Designing a minibinder against a redoxin domain-containing protein

A proline on a helix of the target, a redoxin domain-containing protein, sits beside an isoleucine in a small nonpolar patch amid charged side chains. An 81-residue minibinder meets this site with its first and fourth helices. The structures and binding effects described here, however plausible, are computed predictions rather than measurements.

Target sequence: MSFPTKFEAGGPFPSLSWQPTEGERVTPANEAGWRLLIIYRGKHCPICRKFLGRVDSMRDKFKALGVTLWALSADPVERAREEAEQEGWTIPILTGLAEDEMRTLGLYISSPRSANETDRNFAEPAMFLIGPAGTVQAVDVASAPYLRPDLDTVLAGISFVQDKDSPARGIVD

Starting binder: DLDELERQVKRYIDDRLATEDNRDDLMDIVDDFMRDFRRYKRRNDKRGLYRIIREFARQLRKYNADPEIEDLIILALIYAN

Modelled complex:
């Protein structure tokens, strides 16, 4: 029996690449500066849609802190693009999160509960704050769609970490 | 924004619950739900909000299975708080 392993906070973010809805493939580990990668369940989740709408509305606040944002799901490009267009999202949306990549990131994985929900396994919500050196400053991994960090608190926390050069926590095996 | 809740509820219903035969009934259920939701929300009556959300779930179950409505009910609960 295989047990999920938690993501190692303070370690490097892995060199994984994803196709955005617009533009060239992105490898977050290779980007410069502070980066916040948000994992969402997919277009089938109206709760994720509400959360990402709030993230999108705050994009200029994240930009003011020098934080590059992405949201990522297992959805294919066409489905994610349709949702982003319907919602008017301007933050970059990454697609095609594979199940082995979900395991590498320590994500909880759900299967669809009906044919109408979605056509593939998907990750439950998560967040990865990646520092300029490419190490993960903070990680949040949830097993349910209603467990989500407060975004104002996340923004304040990022500002605090940048100002104080605080070390990553939660790094003991 | 309760107008956004209504839009998302109706979209969810059209995407996952509605058929040609039941759509009008489902939209009547949504309209009644949203009228009550707005009223209780204005009064800051959380017990009333939770009660009408349970009734909304019960009404939707007449048309489709519990897995299909769960995320919608969670969304409504989020807006209630």
């Amino acid at each position: 029996m295989s047990f999920p392993t938690k993501f190692e906070a303070g370690g490097p973010f892995p060199s994984l690449s994803w196709q955005p809805t617009e533009g060239e493939r992105v490898t977050p580990a290779n980007e410069a500066g502070w980066r916040l990668l948000i994992i969402y369940r997919g277009k089938h989740c109206p709760i994720c849609r509400k959360f990402l709408g709030r993230v999108d509305s705050m994009r200029d606040k994240f930009k003011a802190l020098g934080v590059t944002l992405w949201a990522l799901s297992a959805d294919p490009v066409e489905r994610a693009r349709e949702e982003a267009e319907q919602e008017g999202w301007t933050i970059p949306i990454l697609t095609g999160l594979a199940e082995d990549e979900m395991r590498t990131l320590g994500l909880y994985i759900s299967s669809p509960r009906s044919a109408n929900e979605t056509d593939r396994n998907f990750a439950e919500p998560a967040m990865f704050l990646i520092g300029p050196a490419g190490t993960v400053q903070a990680v949040d991994v949830a097993s349910a769609p209603y467990l989500r960090p407060d975004l104002d608190t996340v923004l304040a926390g990022i500002s605090f970490v940048q100002d104080k050069d605080s070390p990553a926590r939660g790094i003991v095996d | 924004d309760l107008d956004e809740l209504e839009r998302q509820v109706k979209r969810y219903i059209d995407d996952r619950l509605a058929t040609e035969d039941n759509r009008d009934d489902l939209m009547d259920i949504v309209d009644d739900f949203m009228r009550d939701f707005r009223r209780y929300k204005r009064r800051n009556d959380k017990r009333g909000l939770y009660r009408i959300i349970r009734e909304f779930a019960r009404q939707l179950r007449k048309y489709n299975a519990d897995p299909e409505i769960e995320d919608l009910i969670i969304l409504a609960l989020i807006y209630a708080n």

Every replacement is in the binder. Each mutant is made from and compared with the reference, the best design so far.

1. Binder Gln8 hydrogen-bonds to target Arg49 and Glu87, Arg16 to the His44 backbone, and Glu68 to Ser114, while Tyr79 rests against target Lys50. If I introduce Gln8Asp+Arg16Leu+Glu68Leu+Tyr79Arg, does binding go down?

Result: Yes, predicted binding drops sharply, and no reliable complex emerges. Lost hydrogen bonds or repulsion between Arg79 and target Lys50 could contribute.

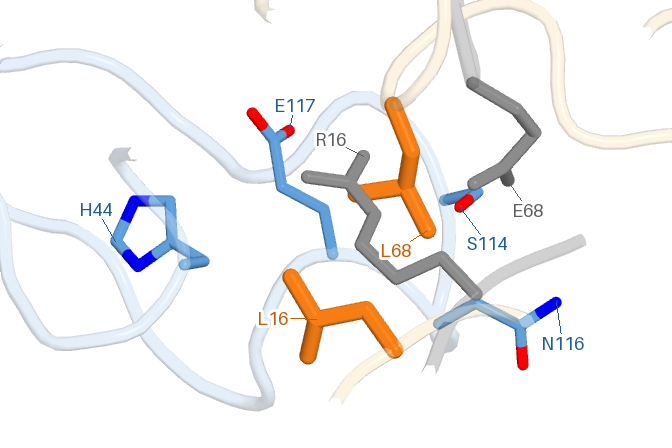
Arg16Leu and Glu68Leu near target His44, Ser114, Asn116 and Glu117, with old side chains gray, new ones orange and target residues blue. Here and below, any dashes link polar atoms that lie close in one sampled model; the discussion ignores those that don't recur across predictions.

2. Binder Glu4 lies near target Glu87, Arg16 meets His44, Asn116 and Glu117, and Pro67 touches Arg113; binder Asp66 has no lasting partner. Does Glu4Asp+Arg16Gln+Asp66Glu+Pro67Tyr weaken the interaction?

Result: No, the modelled interaction is essentially unaffected, and the reference stays. Gln16 keeps the hydrogen bonds to target His44 and Asn116, suggesting arginine is dispensable there. Tyr67 loses target Arg113, but binder Glu68 leaves Ser114 to form a salt bridge with that arginine, perhaps compensating.

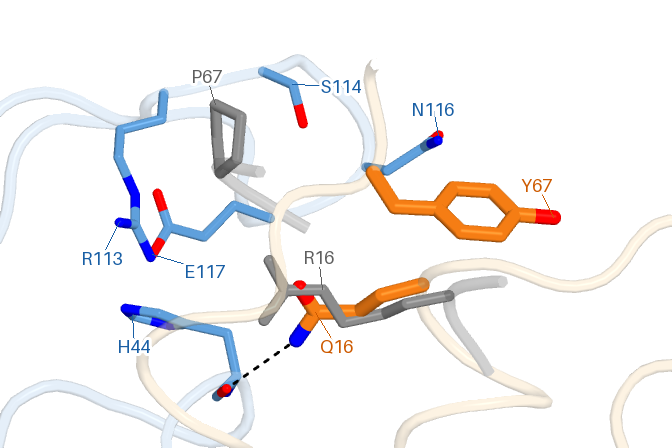
Arg16Gln and Pro67Tyr near target His44, Arg113, Asn116 and Glu117.

3. Binder Arg11 bonds to target Gln86 and Glu87 but lies near positive Lys43 and Arg49. Binder Arg16 bonds to target His44 and Asn116, Glu68 bonds to Ser114, and Ile78 touches Ile47 and Lys50. For Arg11Gln+Arg16Gln+Glu68Leu+Ile78Leu, which way does binding move?

Result: Upward: predicted binding improves, and this becomes the reference. Gln11 only grazes the target, Gln16 keeps its bond to target His44, Leu68 lies against Arg113, and Leu78 against Lys50. Relief of repulsion at position 11 and nonpolar contact at 68 are plausible causes, though neither is isolated.

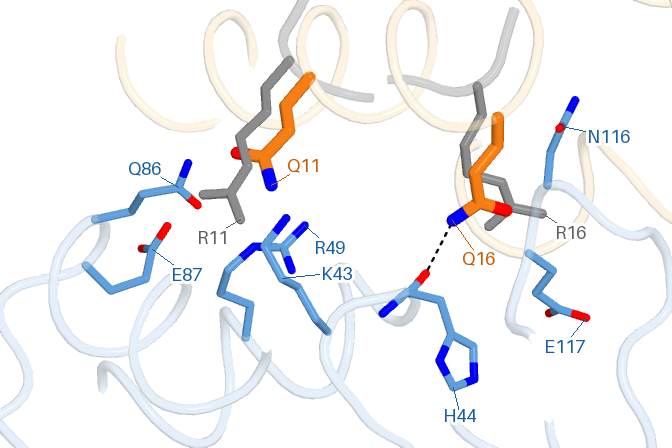
Arg11Gln and Arg16Gln near target Lys43, His44, Arg49, Glu87 and Glu117.

4. Binder Arg7 forms a salt bridge with target Glu87, Ile74 touches target Ile47 and Tyr146, and Leu78 and Tyr79 meet target Lys50. If I introduce Arg7His+Ile74Thr+Leu78Arg+Tyr79Arg, does binding go down?

Result: Yes, computed binding falls steeply, with no dependable placement of the binder. Helix 4 probably suffers from losing nonpolar surface and bringing positive charges toward target Lys50.

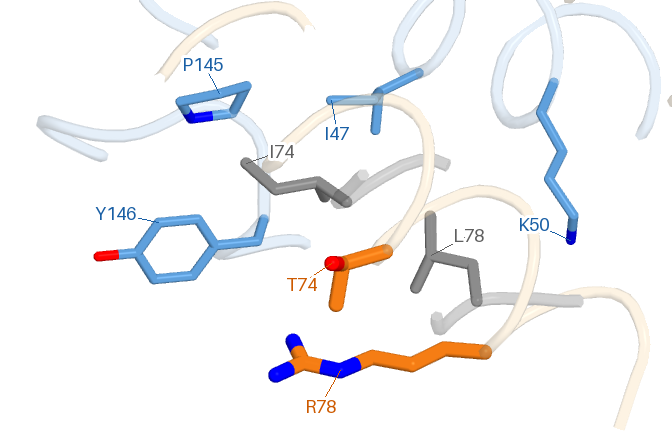
Ile74Thr and Leu78Arg, overlaid on the reference pose, near target Ile47, Lys50, Pro145 and Tyr146.

5. Binder Glu4 neighbors the like-charged target Glu87, while Leu78 and Tyr79 lean on target Lys50. Does Glu4Gly+Leu78Tyr+Tyr79Phe weaken the interaction?

Result: Yes, the predicted interaction weakens greatly, and its geometry is uncertain. Glycine may destabilize helix 1, and tyrosine may be too bulky at position 78.

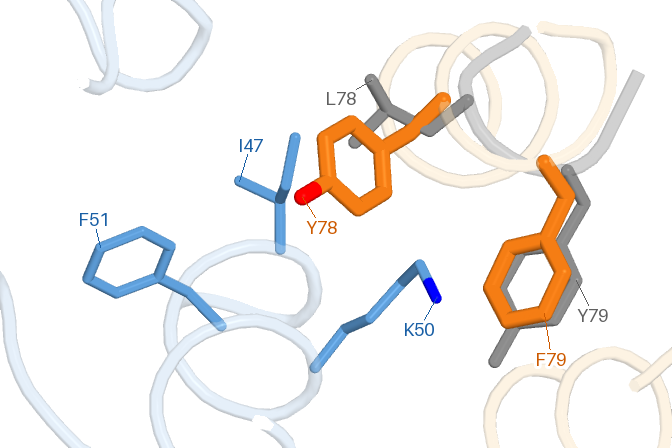
Leu78Tyr and Tyr79Phe near target Ile47, Lys50 and Phe51.

6. Binder Gln11 skims the target, Gln16 bonds to target His44, Glu70 pairs with Arg113, and Leu75 touches Pro46 and Lys50. For Gln11Phe+Gln16Met+Glu70Gln+Leu75Phe, which way does binding move?

Result: Downward: modelled binding deteriorates markedly. Phe11 now contacts target Lys43, Arg49 and Gln86, and Phe75 reaches target Ile47. However, Met16 loses the hydrogen bond to His44, and Gln70 trades a salt bridge for a hydrogen bond. These polar losses may outweigh the added packing.

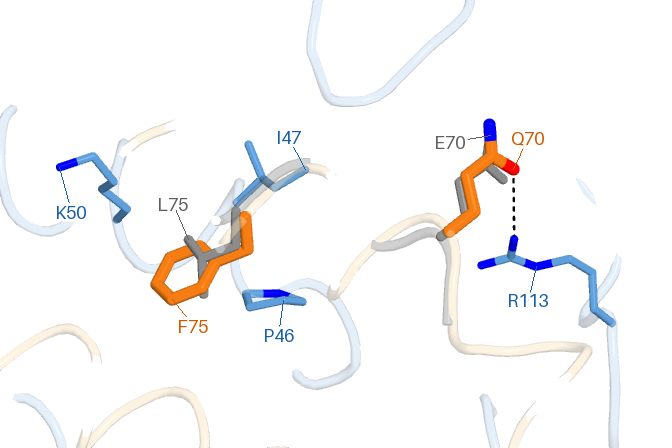
Leu75Phe and Glu70Gln near target Pro46, Ile47, Lys50 and Arg113.

7. Binder Glu4 sits near target Glu87, Pro67 rests on target Arg113, and Leu77 makes no consistent contact. If I introduce Glu4Asp+Pro67Glu+Leu77Tyr, does binding go down?

Result: No, predicted binding goes up, and all three replacements enter the reference. Glu67 gains a backbone hydrogen bond with target Arg113, while Asp4 stays near target Glu87 and Tyr77 remains off the interface. The new bond, with an acidic side chain near the arginine, offers a possible explanation, but the other replacements may contribute.

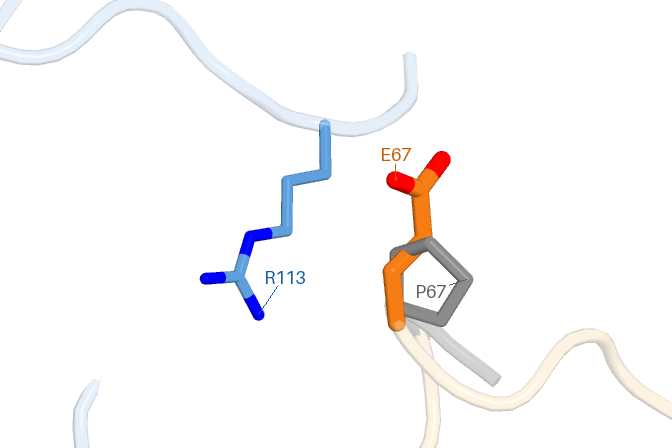
Pro67Glu near target Arg113.

8. Neither binder Leu2, in helix 1, nor Asp66, in helix 4, consistently touches the target. Does Leu2Thr+Asp66Pro weaken the interaction?

Result: No, the computed interaction tightens, making this the reference. Neither new residue engages the target, so contacts do not explain the gain. Threonine and proline often suit the beginnings of helices and might steady the binder's fold.

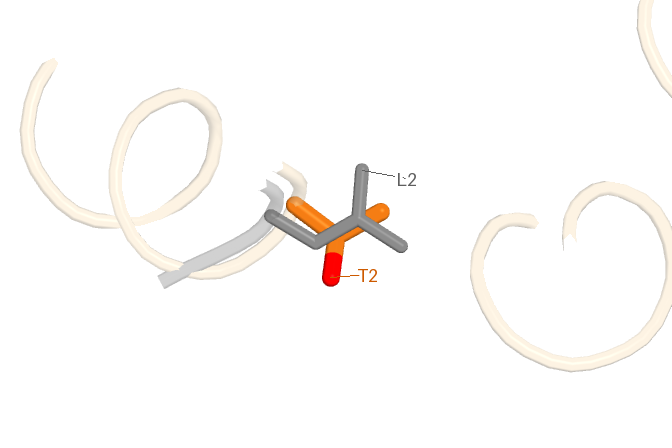
Leu2Thr, with no target residue near enough to draw.

9. Binder Gln8 lies against and hydrogen-bonds to target Arg49, and Asp15 now forms a salt bridge with target Lys43. For Gln8Asn+Asp15Lys, which way does binding move?

Result: Downward: predicted binding is far poorer. Asn8 retains target Arg49 and adds a bond to the Pro46 backbone, but Lys15 faces a like charge in target Lys43, and binder Gln16 loses its His44 hydrogen bond. The charge reversal seems the likelier cause.

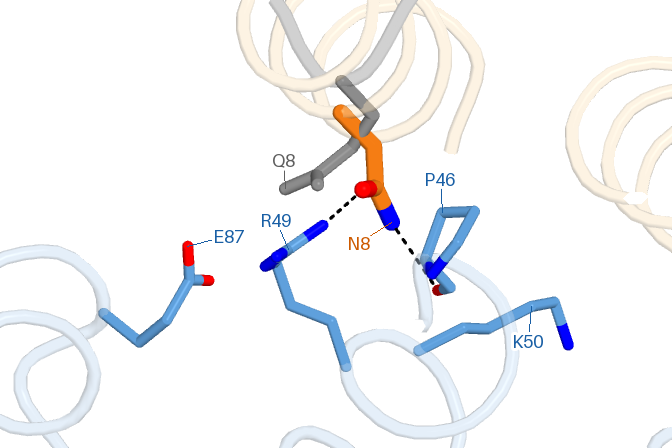
Gln8Asn near target Pro46, Arg49, Lys50 and Glu87.

10. Binder Gln16 bonds to target His44, and Glu67 and Leu68 contact target Arg113. Binder Asp71 pairs with target Arg41 and touches Pro46 and Ile47. If I introduce Gln16Gly+Glu67Asp+Leu68Val+Asp71Ser, does binding go down?

Result: Yes, it is expected to drop steeply, and no convincing complex forms. Every replacement shortens a side chain, so several contacts may fall out of reach, and serine cannot supply the charge that pairs with target Arg41.

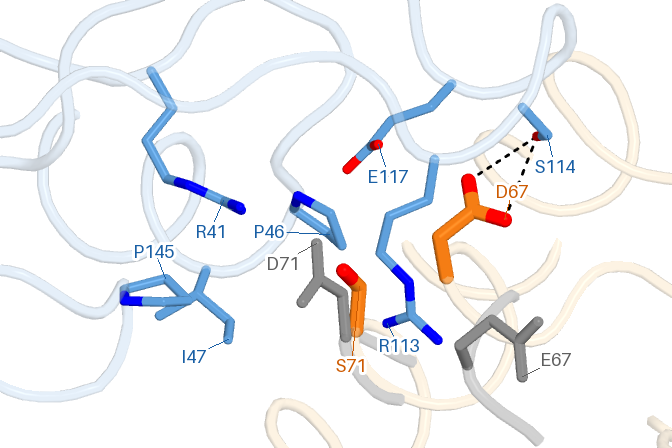
Asp71Ser and Glu67Asp near target Arg41, Pro46, Ile47 and Arg113.

11. Binder Gln11 brushes target Lys43, Arg49 and Gln86, while Leu68 lies along target Arg113. Does Gln11Arg+Leu68Glu weaken the interaction?

Result: Yes, the modelled interaction weakens severely, leaving the binder's placement unresolved. Both replacements restore starting residues, so at least one of Gln11 and Leu68 appears important in this reference. Renewed crowding of positive charges at position 11 is one possible reason.

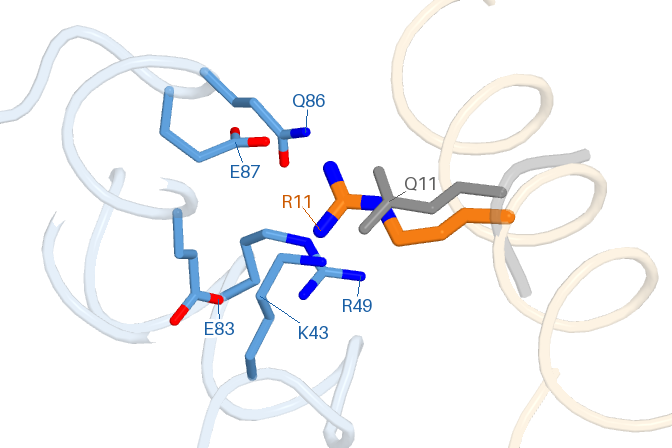
Gln11Arg, overlaid on the reference pose, near target Lys43, Arg49, Gln86 and Glu87.

12. Binder Gln8 hydrogen-bonds to target Arg49, and Glu67 and Leu68 both press against target Arg113. For Gln8Met+Glu67Ser+Leu68Ile, which way does binding move?

Result: Downward: computed binding deteriorates greatly. Met8 touches target Arg49 without a hydrogen bond. Ser67 keeps the backbone bond with target Arg113 but loses the packing, while Ile68 stays in contact. A poorer hold on both arginines may be responsible.

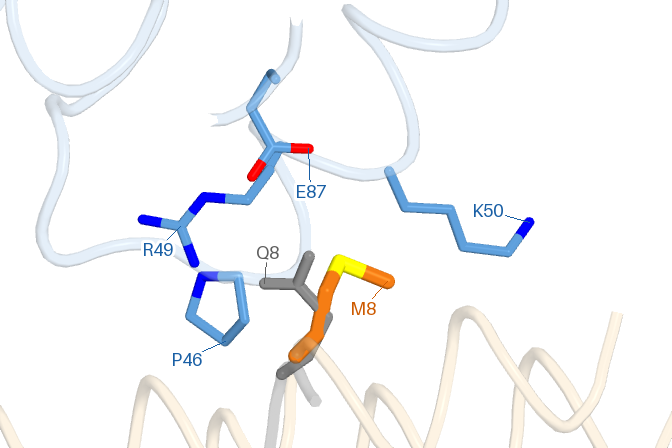
Gln8Met near target Pro46, Arg49, Lys50 and Glu87.

13. Binder Arg7 and Glu70 form salt bridges with target Glu87 and Arg113, respectively; Gln16 bonds to target His44, and Leu68 touches Arg113. If I introduce Arg7Phe+Gln16Asn+Leu68Ile+Glu70His, does binding go down?

Result: Yes, predicted binding plunges, with no trustworthy arrangement to inspect. Removing the charges behind those salt bridges is a likely cost, and asparagine may be too short to reach target His44.

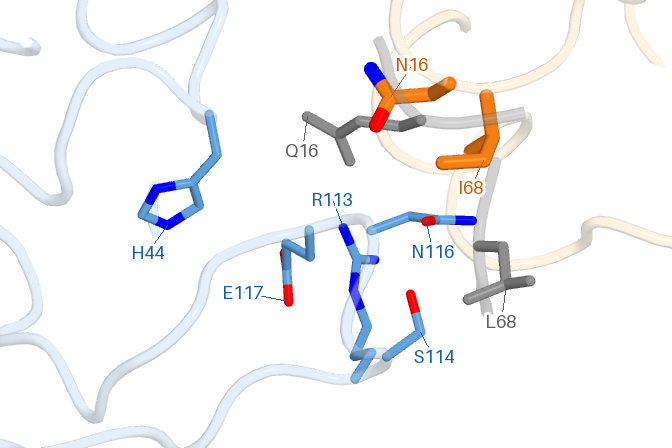
Gln16Asn and Leu68Ile near target His44, Arg113 and Glu117.

14. Binder Gln8 bonds to target Arg49, Asp15 pairs with target Lys43, and Ile74 nestles against target Ile47 and Tyr146. Does Gln8Tyr+Asp15Ser+Ile74Tyr weaken the interaction?

Result: Yes, the interaction is predicted to be far weaker, and the binder finds no clear position. The tyrosines may crowd their sites, while serine gives up the salt bridge.

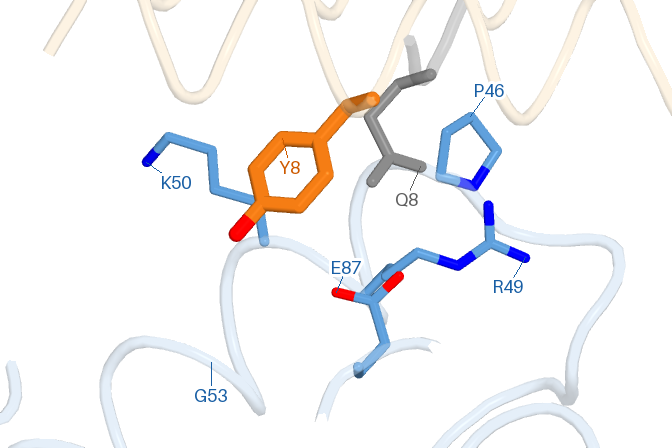
Gln8Tyr near target Pro46, Arg49, Lys50 and Glu87.

15. Binder Tyr12 rests on target Pro46, while Asp15 and Glu70 pair with target Lys43 and Arg113, respectively. For Tyr12Trp+Asp15Leu+Glu70Tyr, which way does binding move?

Result: Downward: modelled binding is much worse, without a well-defined complex. Losing acidic partners for the target's positive residues could suffice, so the effect of tryptophan itself remains unknown.

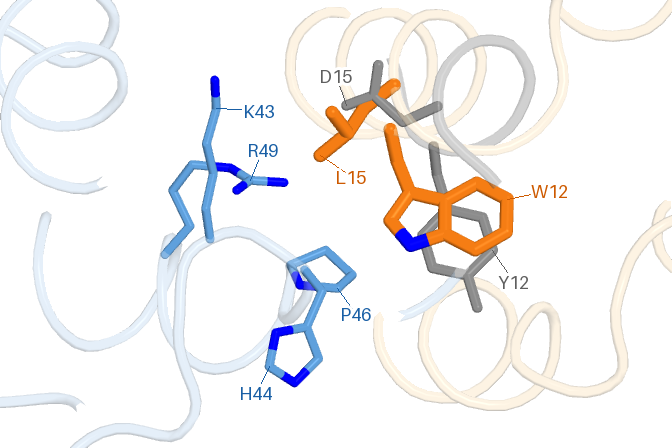
Tyr12Trp and Asp15Leu near target Lys43, His44, Pro46 and Arg49.

16. Binder Arg7 pairs with target Glu87, and Leu75 covers target Pro46, Ile47 and Lys50. If I introduce Arg7Gln+Leu75Val, does binding go down?

Result: Yes, computed binding drops heavily, and the docking becomes uncertain. Glutamine cannot form the salt bridge, and the shorter valine may leave a gap over the nonpolar patch. Either could explain the loss.

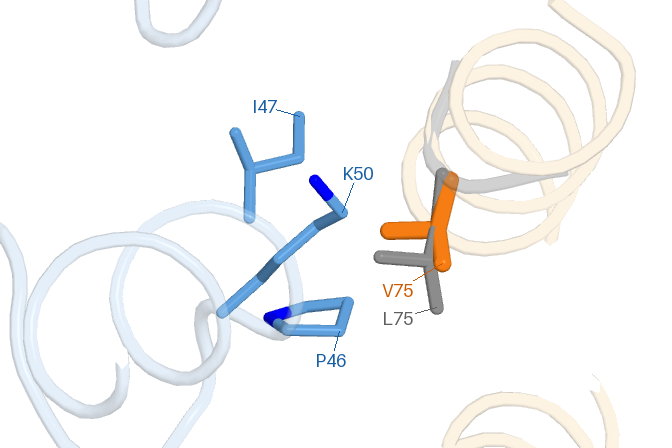
Leu75Val near target Pro46, Ile47 and Lys50.

17. Binder Gln16 meets target His44 and Glu117, and Glu67 holds target Arg113 through packing and a backbone hydrogen bond. Does Gln16Lys+Glu67Tyr weaken the interaction?

Result: Yes, the predicted interaction weakens drastically, with no reliable structure. Earlier designs accommodate arginine at 16, so positive charge alone is an unconvincing cause. Lysine may bond less well to target His44, or tyrosine may forfeit the Arg113 contact, as in mutant 2.

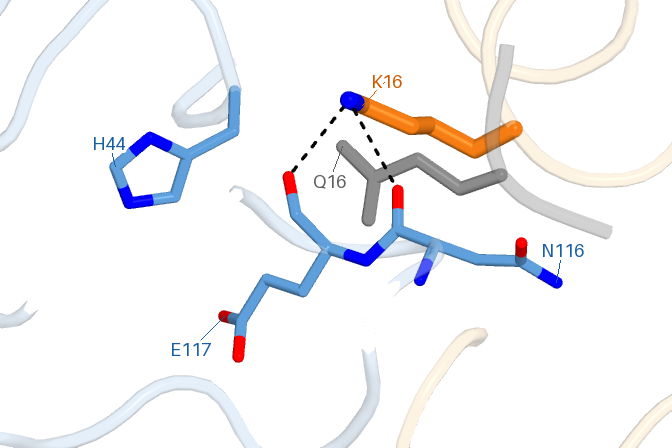
Gln16Lys near target His44, Asn116 and Glu117.

18. Binder Arg7 pairs with target Glu87, Pro66 has no regular partner, and Glu67 and Leu68 contact target Arg113. For Arg7Asp+Pro66Asp+Glu67Phe+Leu68Glu, which way does binding move?

Result: Downward: predicted binding deteriorates sharply. Asp7 and Phe67 lose their target contacts, and Asp66 makes none. Glu68 gains a salt bridge with target Arg113, apparently too little to offset the other changes.

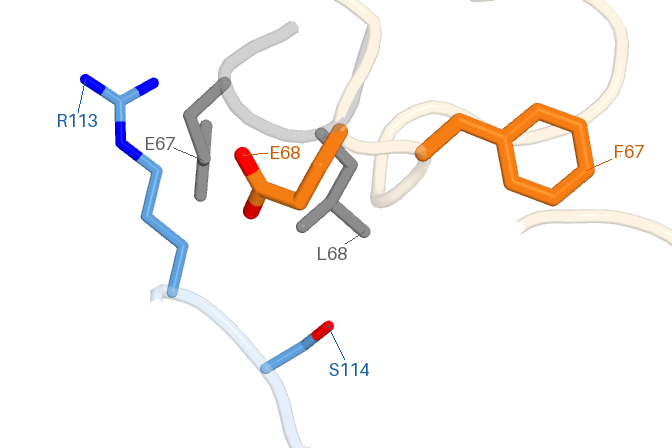
Leu68Glu and Glu67Phe near target Arg113 and Ser114.

The best design overall is mutant 8, predicted to bind far better than the start. It carries Leu2Thr+Glu4Asp+Arg11Gln+Arg16Gln+Asp66Pro+Pro67Glu+Glu68Leu+Leu77Tyr+Ile78Leu.

Final binder: DTDDLERQVKQYIDDQLATEDNRDDLMDIVDDFMRDFRRYKRRNDKRGLYRIIREFARQLRKYNAPELIEDLIILAYLYAN

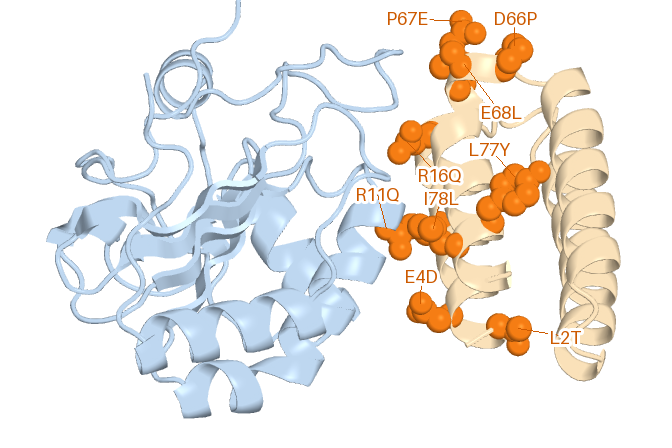
The final complex, with the target pale blue, the binder pale orange and side chains that differ from the start as orange spheres.

The predictions favor a binder that covers the target's nonpolar patch and complements the surrounding charges. Binder Tyr12, Ile74, Leu75, Leu78 and Tyr79 supply the packing over target Pro46, Ile47, Lys50 and Tyr146. Around them, the favored arrangement has a positive side chain at binder position 7 for target Glu87, and acidic ones at 15, 70 and 71 for target Lys43, Arg113 and Arg41, respectively.

The predictions also favor hydrogen-bonding glutamines at binder positions 8 and 16, neutral glutamine at 11, and Glu67 with Leu68 beside target Arg113. Away from the interface, binder Thr2 and Pro66 help when introduced together. They disfavor removing the established salt bridges, placing positive charge near target Lys43 or Lys50, and shrinking or enlarging the aliphatic side chains at 74, 75 and 78. Because every mutant combines replacements, these preferences for individual positions remain inferences.